The nanobody covered a patch of strands and loops, edged by a little helix, on an archaeal (Nitrososphaerota) glycine cleavage system protein H. This surface mixed exposed hydrophobic side chains with several arginines.

Target sequence: MEVVWKMAAVSALVGKLFTSKASHGMWVRFEQGDDVSEILARVGLLKEAAESVGTIEFVRVLPKGRLVTRGHPFGSVEHGMRVMLLRSPVSGWIVEVNERLRGRPELINEDPYGEGWIAVLRPINYEEDARYFGEVAK

Starting nanobody: QVQLVEYGGGSVQAGGYLRLSCVASGSTSSIAWTGWYRQAPGKERELVASIYIYDYTDYADSVKGRFTISRDNAKNTVYLQMNSLKPEDTAVYYCAALTYEDDIGAYWGQGTQVTVSS

Backbone model:
Amino acid sequence: MEVVWKMAAVSALVGKLFTSKASHGMWVRFEQGDDVSEILARVGLLKEAAESVGTIEFVRVLPKGRLVTRGHPFGSVEHGMRVMLLRSPVSGWIVEVNERLRGRPELINEDPYGEGWIAVLRPINYEEDARYFGEVAK
Amino acid sequence: QVQLVEYGGGSVQAGGYLRLSCVASGSTSSIAWTGWYRQAPGKERELVASIYIYDYTDYADSVKGRFTISRDNAKNTVYLQMNSLKPEDTAVYYCAALTYEDDIGAYWGQGTQVTVSS
């Protein structure tokens, strides 16, 4: 019964770009998964955050299948001696990692909101995560 | 606000072992990530092992199965146990820490020399 109501609420979130108080410097965009009731969270660095690090030379992300807690690190990006933690905007499972970043980490700088995405997570409780969201970022 | 000091470097024969310590002082409760880097002469600095809050760990392929990173929160110390050492592991080893603050960058130790002779 509540599935239809939750699906309508999920539909309202899909495609929108958020920032989170729990995850400084990152954006999160909700996407519909394979099932109509599944929501996924794609994450990456805000343009400003990527610029602050410099041209990204290395990206590390915990492997697929790992559970991460909102606000906790799940990876890092590096330029020279500058290192920035990637802290998760959501509590959830890592379900995809952008494999193109292994050969082209600078995509994070070049196309931060498109091809420069870093990971996709499956949230445990996206309503709880959304309490930390802020204004839409570009 | 965080100071890091490395201990435990030295000379060892190939096949031997060493344990490095990274002792943190200052505002240590804000540390969310600690990493061990190494830099050999003429080479770029590389991350060899890292430990996240709640003890998630990650390793460079070149050290997997030989090195183990661990943390003792009571002593504000992160360890790097280095087993089956090879001459290629010869480098200055640095620890680095990142905090929950919004700043970009890391706190770095001064480094400790590890020399592995064949």
């Amino acid at each position: 019964m509540e599935v239809v109501w939750k699906m309508a609420a999920v539909s309202a979130l899909v495609g929108k770009l958020f920032t989170s108080k729990a995850s400084h410097g990152m954006w999160v965009r909700f996407e519909q998964g394979d099932d109509v009731s599944e929501i996924l969270a794609r994450v990456g660095l805000l343009k400003e955050a990527a610029e602050s690090v410099g041209t990204i030379e290395f990206v590390r992300v915990l492997p697929k299948g790992r559970l991460v807690t909102r606000g906790h690190p799940f990876g890092s990006v590096e330029h020279g001696m500058r290192v920035m933690l990637l802290r998760s905007p959501v509590s959830g499972w890592i379900v995809e990692v952008n494999e193109r970043l292994r050969g082209r980490p600078e995509l994070i700088n070049e196309d931060p909101y498109g091809e420069g995405w870093i990971a996709v997570l499956r949230p445990i409780n996206y309503e709880e995560d959304a309490r930390y969201f802020g204004e839409v970022a570009k | 606000q965080v100071q890091l000091v490395e201990y435990g470097g030295g000379s060892v024969q190939a096949g031997g072992y060493l344990r490095l310590s990274c002792v943190a002082s200052g505002s240590t409760s804000s540390i969310a990530w600690t990493g061990w880097y190494r830099q050999a002469p003429g080479k770029e600095r590389e991350l060899v092992a890292s430990i996240y809050i709640y003890d998630y760990t990650d390793y460079a392929d070149s050290v997997k199965g030989r090195f183990t990173i661990s943390r003792d929160n009571a002593k504000n110390t992160v360890y790097l146990q280095m087993n089956s050492l090879k001459p290629e592991d010869t480098a200055v080893y640095y620890c680095a820490a990142l905090t929950y603050e919004d700043d970009i960058g890391a706190y770095w130790g001064q480094g400790t020399q590890v020399t592995v002779s064949s």

Residues were numbered sequentially along each chain, without an antibody numbering scheme. All structures and binding outcomes here were computational estimates, and none was measured. Each variant was built from the reference, the best design so far, and compared with it.

## Variant 1: Y52E and I104V

With Y52E in CDR2 and I104V in CDR3, predicted binding was weaker. Binder Tyr52 had rested on target Leu62, Pro73, Phe74 and Gly75, and binder Ile104 on target Ser52, Val53, Arg82 and Met84. The variant could not be placed reliably, but charging one largely nonpolar contact while shrinking another was a plausible cause.

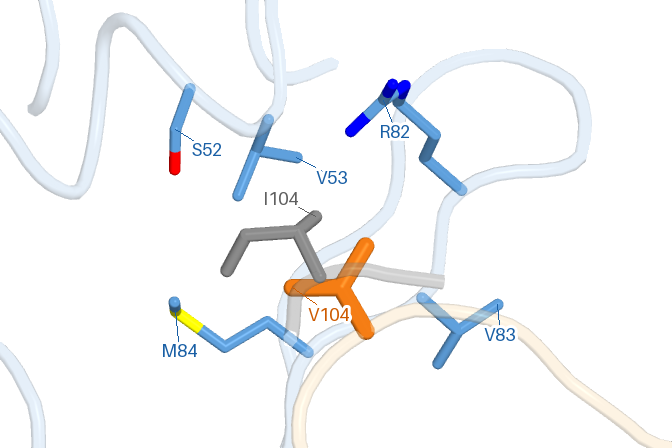
I104V near target Val53, Arg82 and Met84, with the old side chain gray, the new one orange and the target blue. These views use one predicted model apiece and draw its polar contacts as dashes; the text follows the consensus of the predictions, so the two can differ.

## Variant 2: I53Y

I53Y in CDR2 was predicted to stabilize the complex greatly. Like the isoleucine, binder Tyr53 lay against target His72, but binder Tyr100 now packed and hydrogen-bonded there too, and binder Ala32 reached target Pro73. The broad ring probably helped several CDRs settle around this target loop. This variant became the reference.

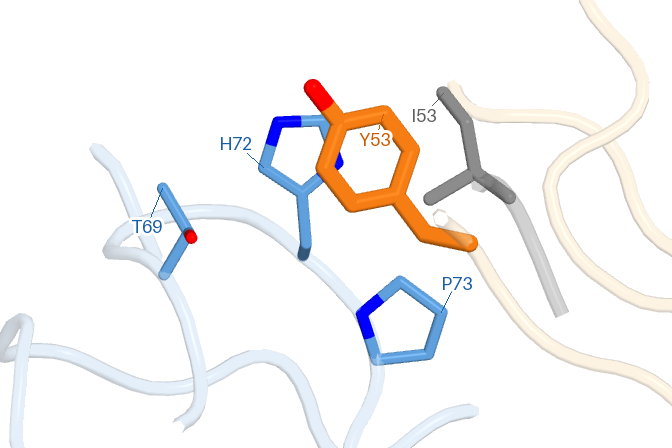
I53Y beside target Thr69, His72 and Pro73.

## Variant 3: D58G

D58G in CDR2 was computed to be highly unfavorable. Binder Asp58 had only grazed target Val61, so direct contact explained little. Farther away, binder Arg45 lost its hydrogen bond to the target's Gly80 backbone, and binder Ala106 left target Val83. Glycine's flexibility may have loosened the binder.

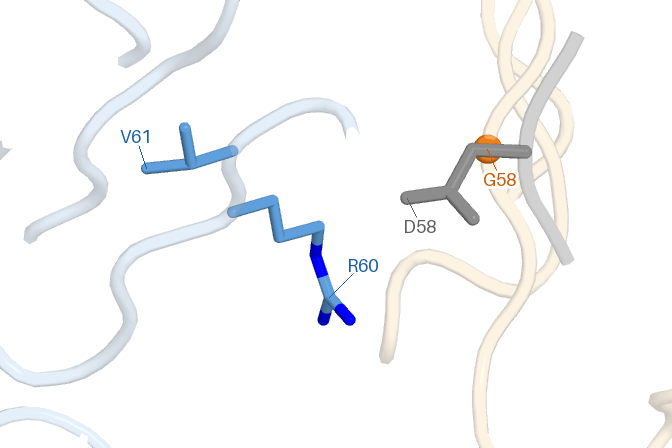
D58G near target Arg60 and Val61.

## Variant 4: Y52D and Y53Q

Combining Y52D and Y53Q made the modelled interface deteriorate sharply. No trustworthy arrangement emerged. Both CDR2 rings covering the target from His72 to Gly75 had become smaller polar groups, which presumably buried less surface and were costlier to strip of water.

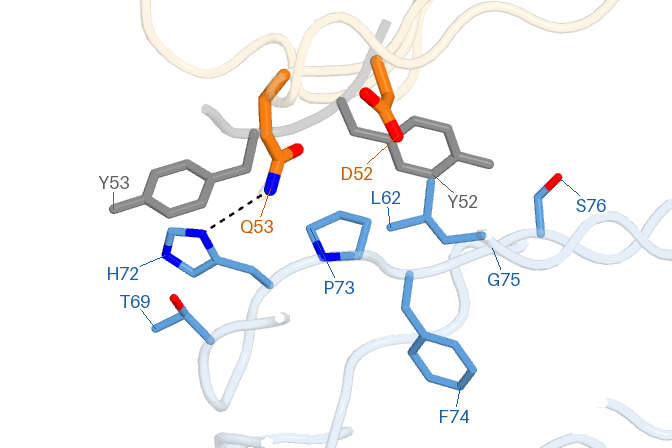
Y52D and Y53Q with target Leu62, His72, Pro73 and Phe74.

## Variant 5: Y52F and I104T

The variant carrying Y52F and I104T was predicted to bind much worse. Binder Phe52 touched only target Gly75 and Ser76, while the smaller, polar Thr104 merely brushed target Arg82, Val83 and Met84. Binder Tyr37 also lost its hydrogen bond to target Glu78, suggesting a wider shift that neither mutation could be blamed for alone.

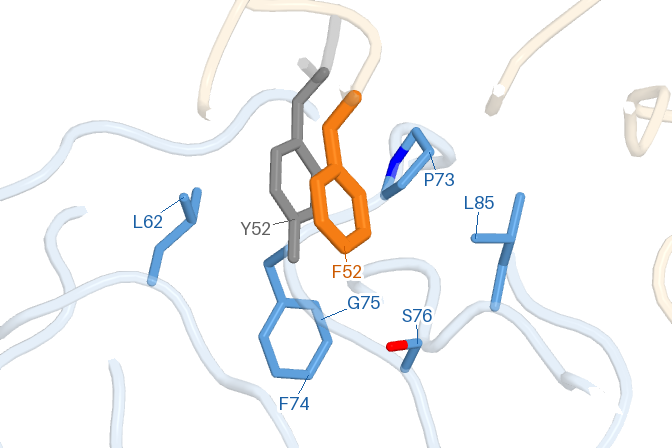
Y52F among target Leu62, Pro73, Gly75 and Ser76.

## Variant 6: Y53F and L98R

Y53F with L98R in CDR3 was predicted to destabilize the complex severely. Binder Leu98 had sat on target Val83 and Leu85, a greasy strand surface that would poorly accommodate a charge. Without a dependable structure, that remained an inference, and losing the hydroxyl of binder Tyr53 may also have mattered.

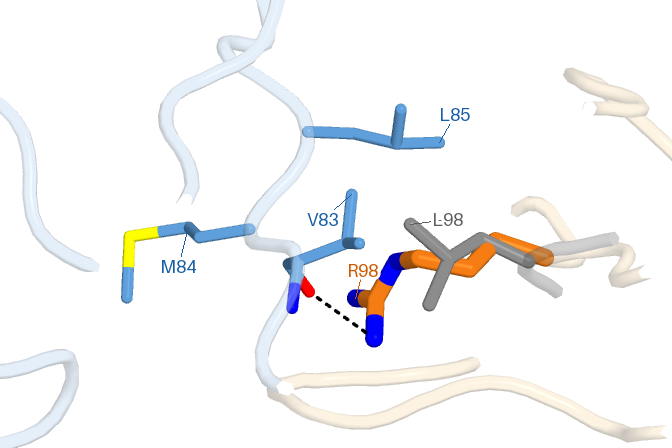
L98R facing target Val83, Met84 and Leu85.

## Variant 7: Y52F and D103L

Pairing Y52F with D103L in CDR3 gave weaker predicted binding. This time binder Phe52 kept all the tyrosine's packing partners, so the hydroxyl seemed unnecessary for that fit. Binder Leu103 exchanged the aspartate's hydrogen bond to target His24 for packing, and binder Ala106 came off target Val83. Which change carried the cost was unresolved.

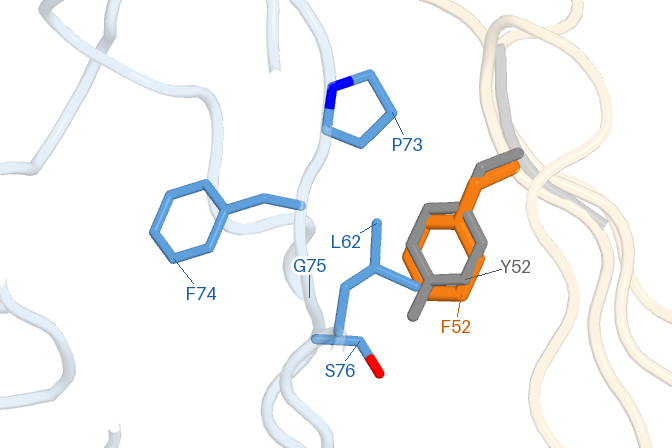
Y52F beside target Leu62, Pro73, Phe74 and Gly75.

## Variant 8: W33F and Y59R

W33F in CDR1 and Y59R in CDR2 were together computed to be very unfavorable. Binder Phe33 still met target Leu85, as the tryptophan had, and binder position 59 made no lasting contact in either form. However, binder Tyr100 lost both its packing and its hydrogen bond with target His72, hinting at an indirect disturbance of CDR3.

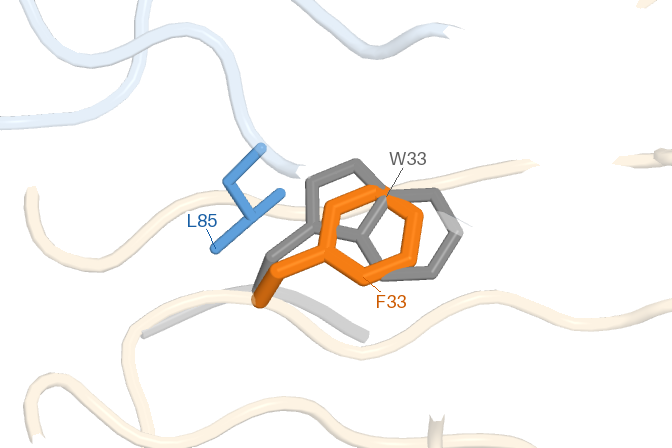
W33F next to target Leu85.

## Variant 9: Y53L and T57L

After Y53L and T57L, both in CDR2, predicted binding was far weaker. Binder Thr57 had scarcely reached target Arg66, whereas Tyr53 had lain on target His72. The complex could not be modelled with confidence, but the earlier advantage of tyrosine over isoleucine made the lost ring the likelier cause.

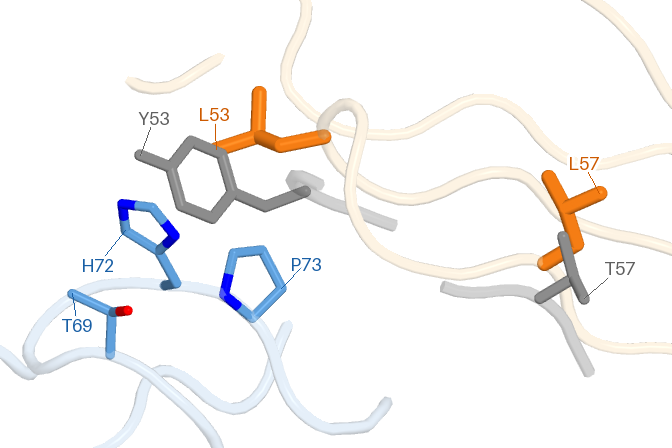
Y53L and T57L near target Thr69, His72 and Pro73.

## Variant 10: Y59F

Y59F left predicted binding essentially unchanged. Neither ring engaged the target persistently, so the hydroxyl apparently contributed little. The reference kept its tyrosine.

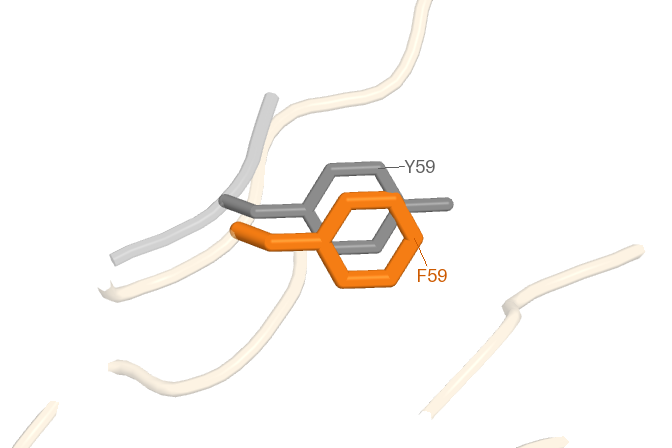
Y59F, with no target residue close enough to be shown.

## Variant 11: Y52Q and I104T

With Y52Q and I104T, the modelled interface deteriorated markedly, and the binder's placement was uncertain. As in variant 1, the binder gave up its ring on target Leu62 and Pro73 together with bulk near target Val53 and Met84. Glutamine was neutral, so charge was not needed for such a pair to fare poorly.

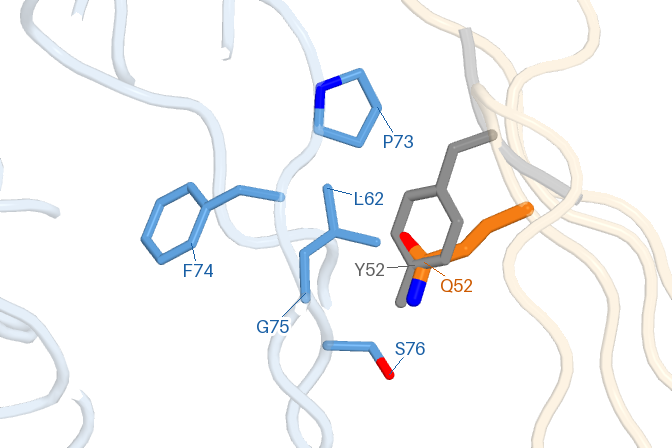
Y52Q with target Leu62, Pro73, Phe74 and Gly75.

## Variant 12: Y54D and D103T

Y54D in CDR2, together with D103T, was computed to be favorable. Binder Tyr54 had only skimmed target Thr69, whereas Asp54 formed a salt bridge with target Arg66. Binder Thr103 packed against target His24 in place of a hydrogen bond. Binder Tyr53 gained target Pro73, although Tyr52 released target Phe74 and Gly75. Trading an underused ring for a charge pair plausibly helped, but neither mutation was tested alone. Both entered the reference.

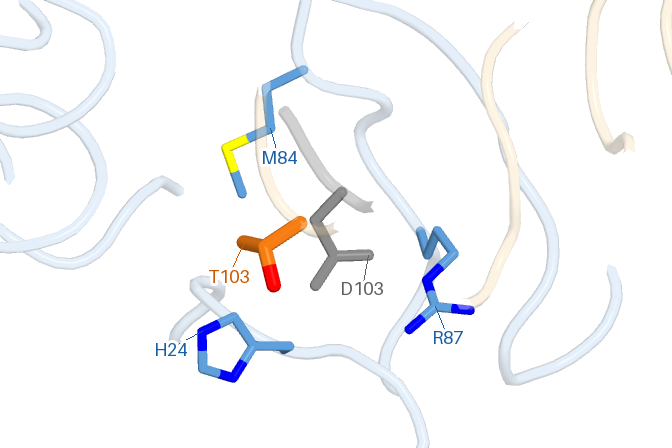
D103T near target His24, Met84 and Arg87.

## Variant 13: L98F and Y100W

L98F and Y100W, both in CDR3, were predicted to destabilize the complex strongly. Binder Leu98 had covered target Val83 and Leu85, while Tyr100 had spanned target His72, Pro73 and Arg87. No credible arrangement was found, perhaps because the larger side chains crowded a close fit.

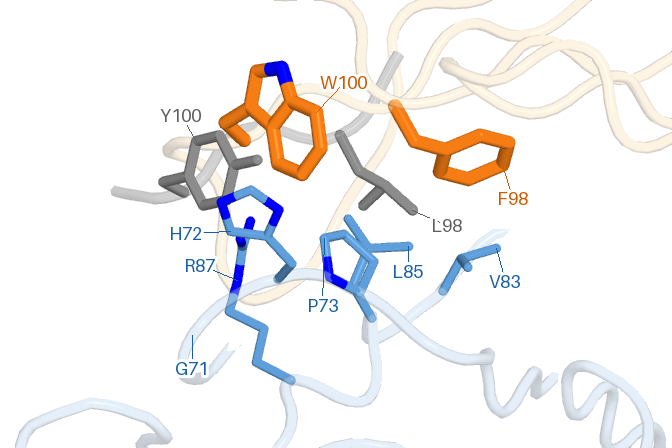
Y100W and L98F with target His72, Pro73, Val83, Leu85 and Arg87.

## Variant 14: Y100W and G105F

The CDR3 pair Y100W and G105F was predicted to bind far worse. Binder Trp100 kept the tyrosine's packing but lacked its hydrogen bond to target His72. Binder Phe105 leaned on target Arg82 and lost the glycine's backbone hydrogen bond to target Val83, which passed to binder Ile104. The loop appeared to have slipped along the target strand.

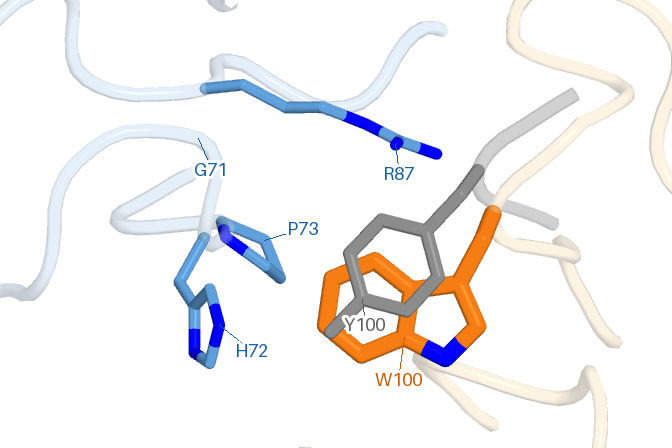
Y100W beside target Gly71, His72, Pro73 and Arg87.

## Variant 15: Y100W

Y100W alone made predicted binding much weaker, so it could have accounted for the previous two outcomes. Binder Trp100 still touched target His72 and Pro73 but lost the His72 hydrogen bond and the packing on target Arg87. Binder Tyr53 bonded to His72 instead, and Ala32 left Pro73. The site seemed to suit tyrosine's narrower ring and terminal hydroxyl.

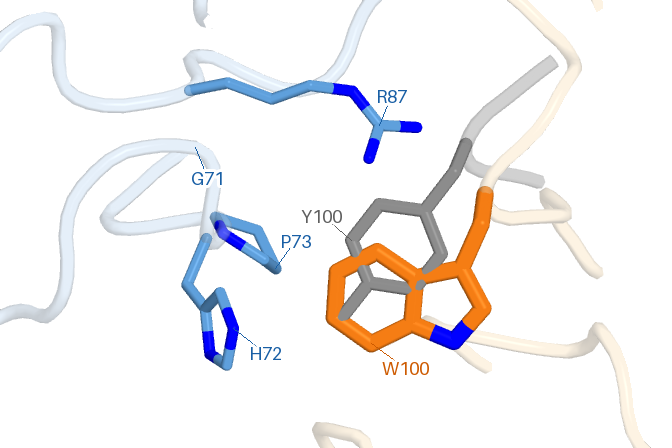
Y100W among target Gly71, His72, Pro73 and Arg87.

## Variant 16: S29F and G105F

With S29F in CDR1 and G105F, the modelled interface improved. Binder position 29 made no stable contact before or after. Binder Phe105, now with Tyr100 intact, spread over target Ser52, Val53, Arg82, Val83 and Met84, taking over Ser52 and Met84 from binder Ile104. The backbone hydrogen bond to Val83 moved to binder Ala106. Filling this largely hydrophobic patch probably drove the gain, though S29F could have contributed indirectly. Both mutations were kept.

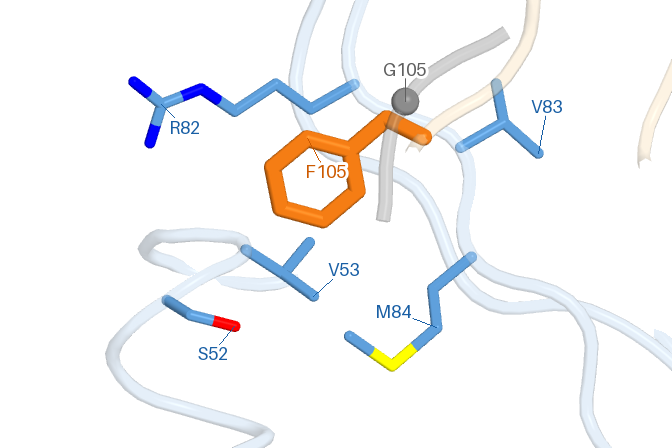
G105F against target Ser52, Val53, Arg82, Val83 and Met84.

## What the predictions favored

The best design carried S29F, I53Y, Y54D, D103T and G105F. It had a confidently modelled interface and was predicted to bind far better than the starting nanobody.

Final nanobody: QVQLVEYGGGSVQAGGYLRLSCVASGSTFSIAWTGWYRQAPGKERELVASIYYDDYTDYADSVKGRFTISRDNAKNTVYLQMNSLKPEDTAVYYCAALTYEDTIFAYWGQGTQVTVSS

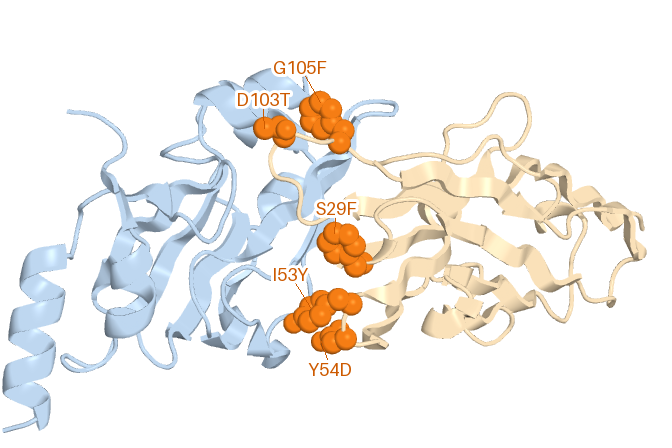
The final complex, with the target pale blue, the binder pale orange and the mutated side chains as orange spheres.

The predictions favored tyrosines around the target's His72 and Pro73 loop. Binder positions 53 and 100 had the clearest support, with Tyr100 supplying a hydrogen bond and Tyr52 extending the cover to target Leu62.

Along the target strand from Arg82 to Leu85, they favored hydrophobic side chains, namely binder Leu98 and Phe105, plus a backbone hydrogen bond to Val83. Binder framework residues completed the interface, with Tyr37 on target Glu78, and Arg45 and Trp108 on target Met81. Acidic residues seemed suited to the flanking arginines: binder Asp102 paired with target Arg87, although the bridge from Asp54 to target Arg66 was not evident in the final model.

The clearest changes to avoid were tryptophan at binder position 100 and glycine at 58. On evidence from paired mutations only, the predictions also disfavored polar replacements at 52, 53, 98 and 104, which sat on the target's mostly nonpolar surfaces.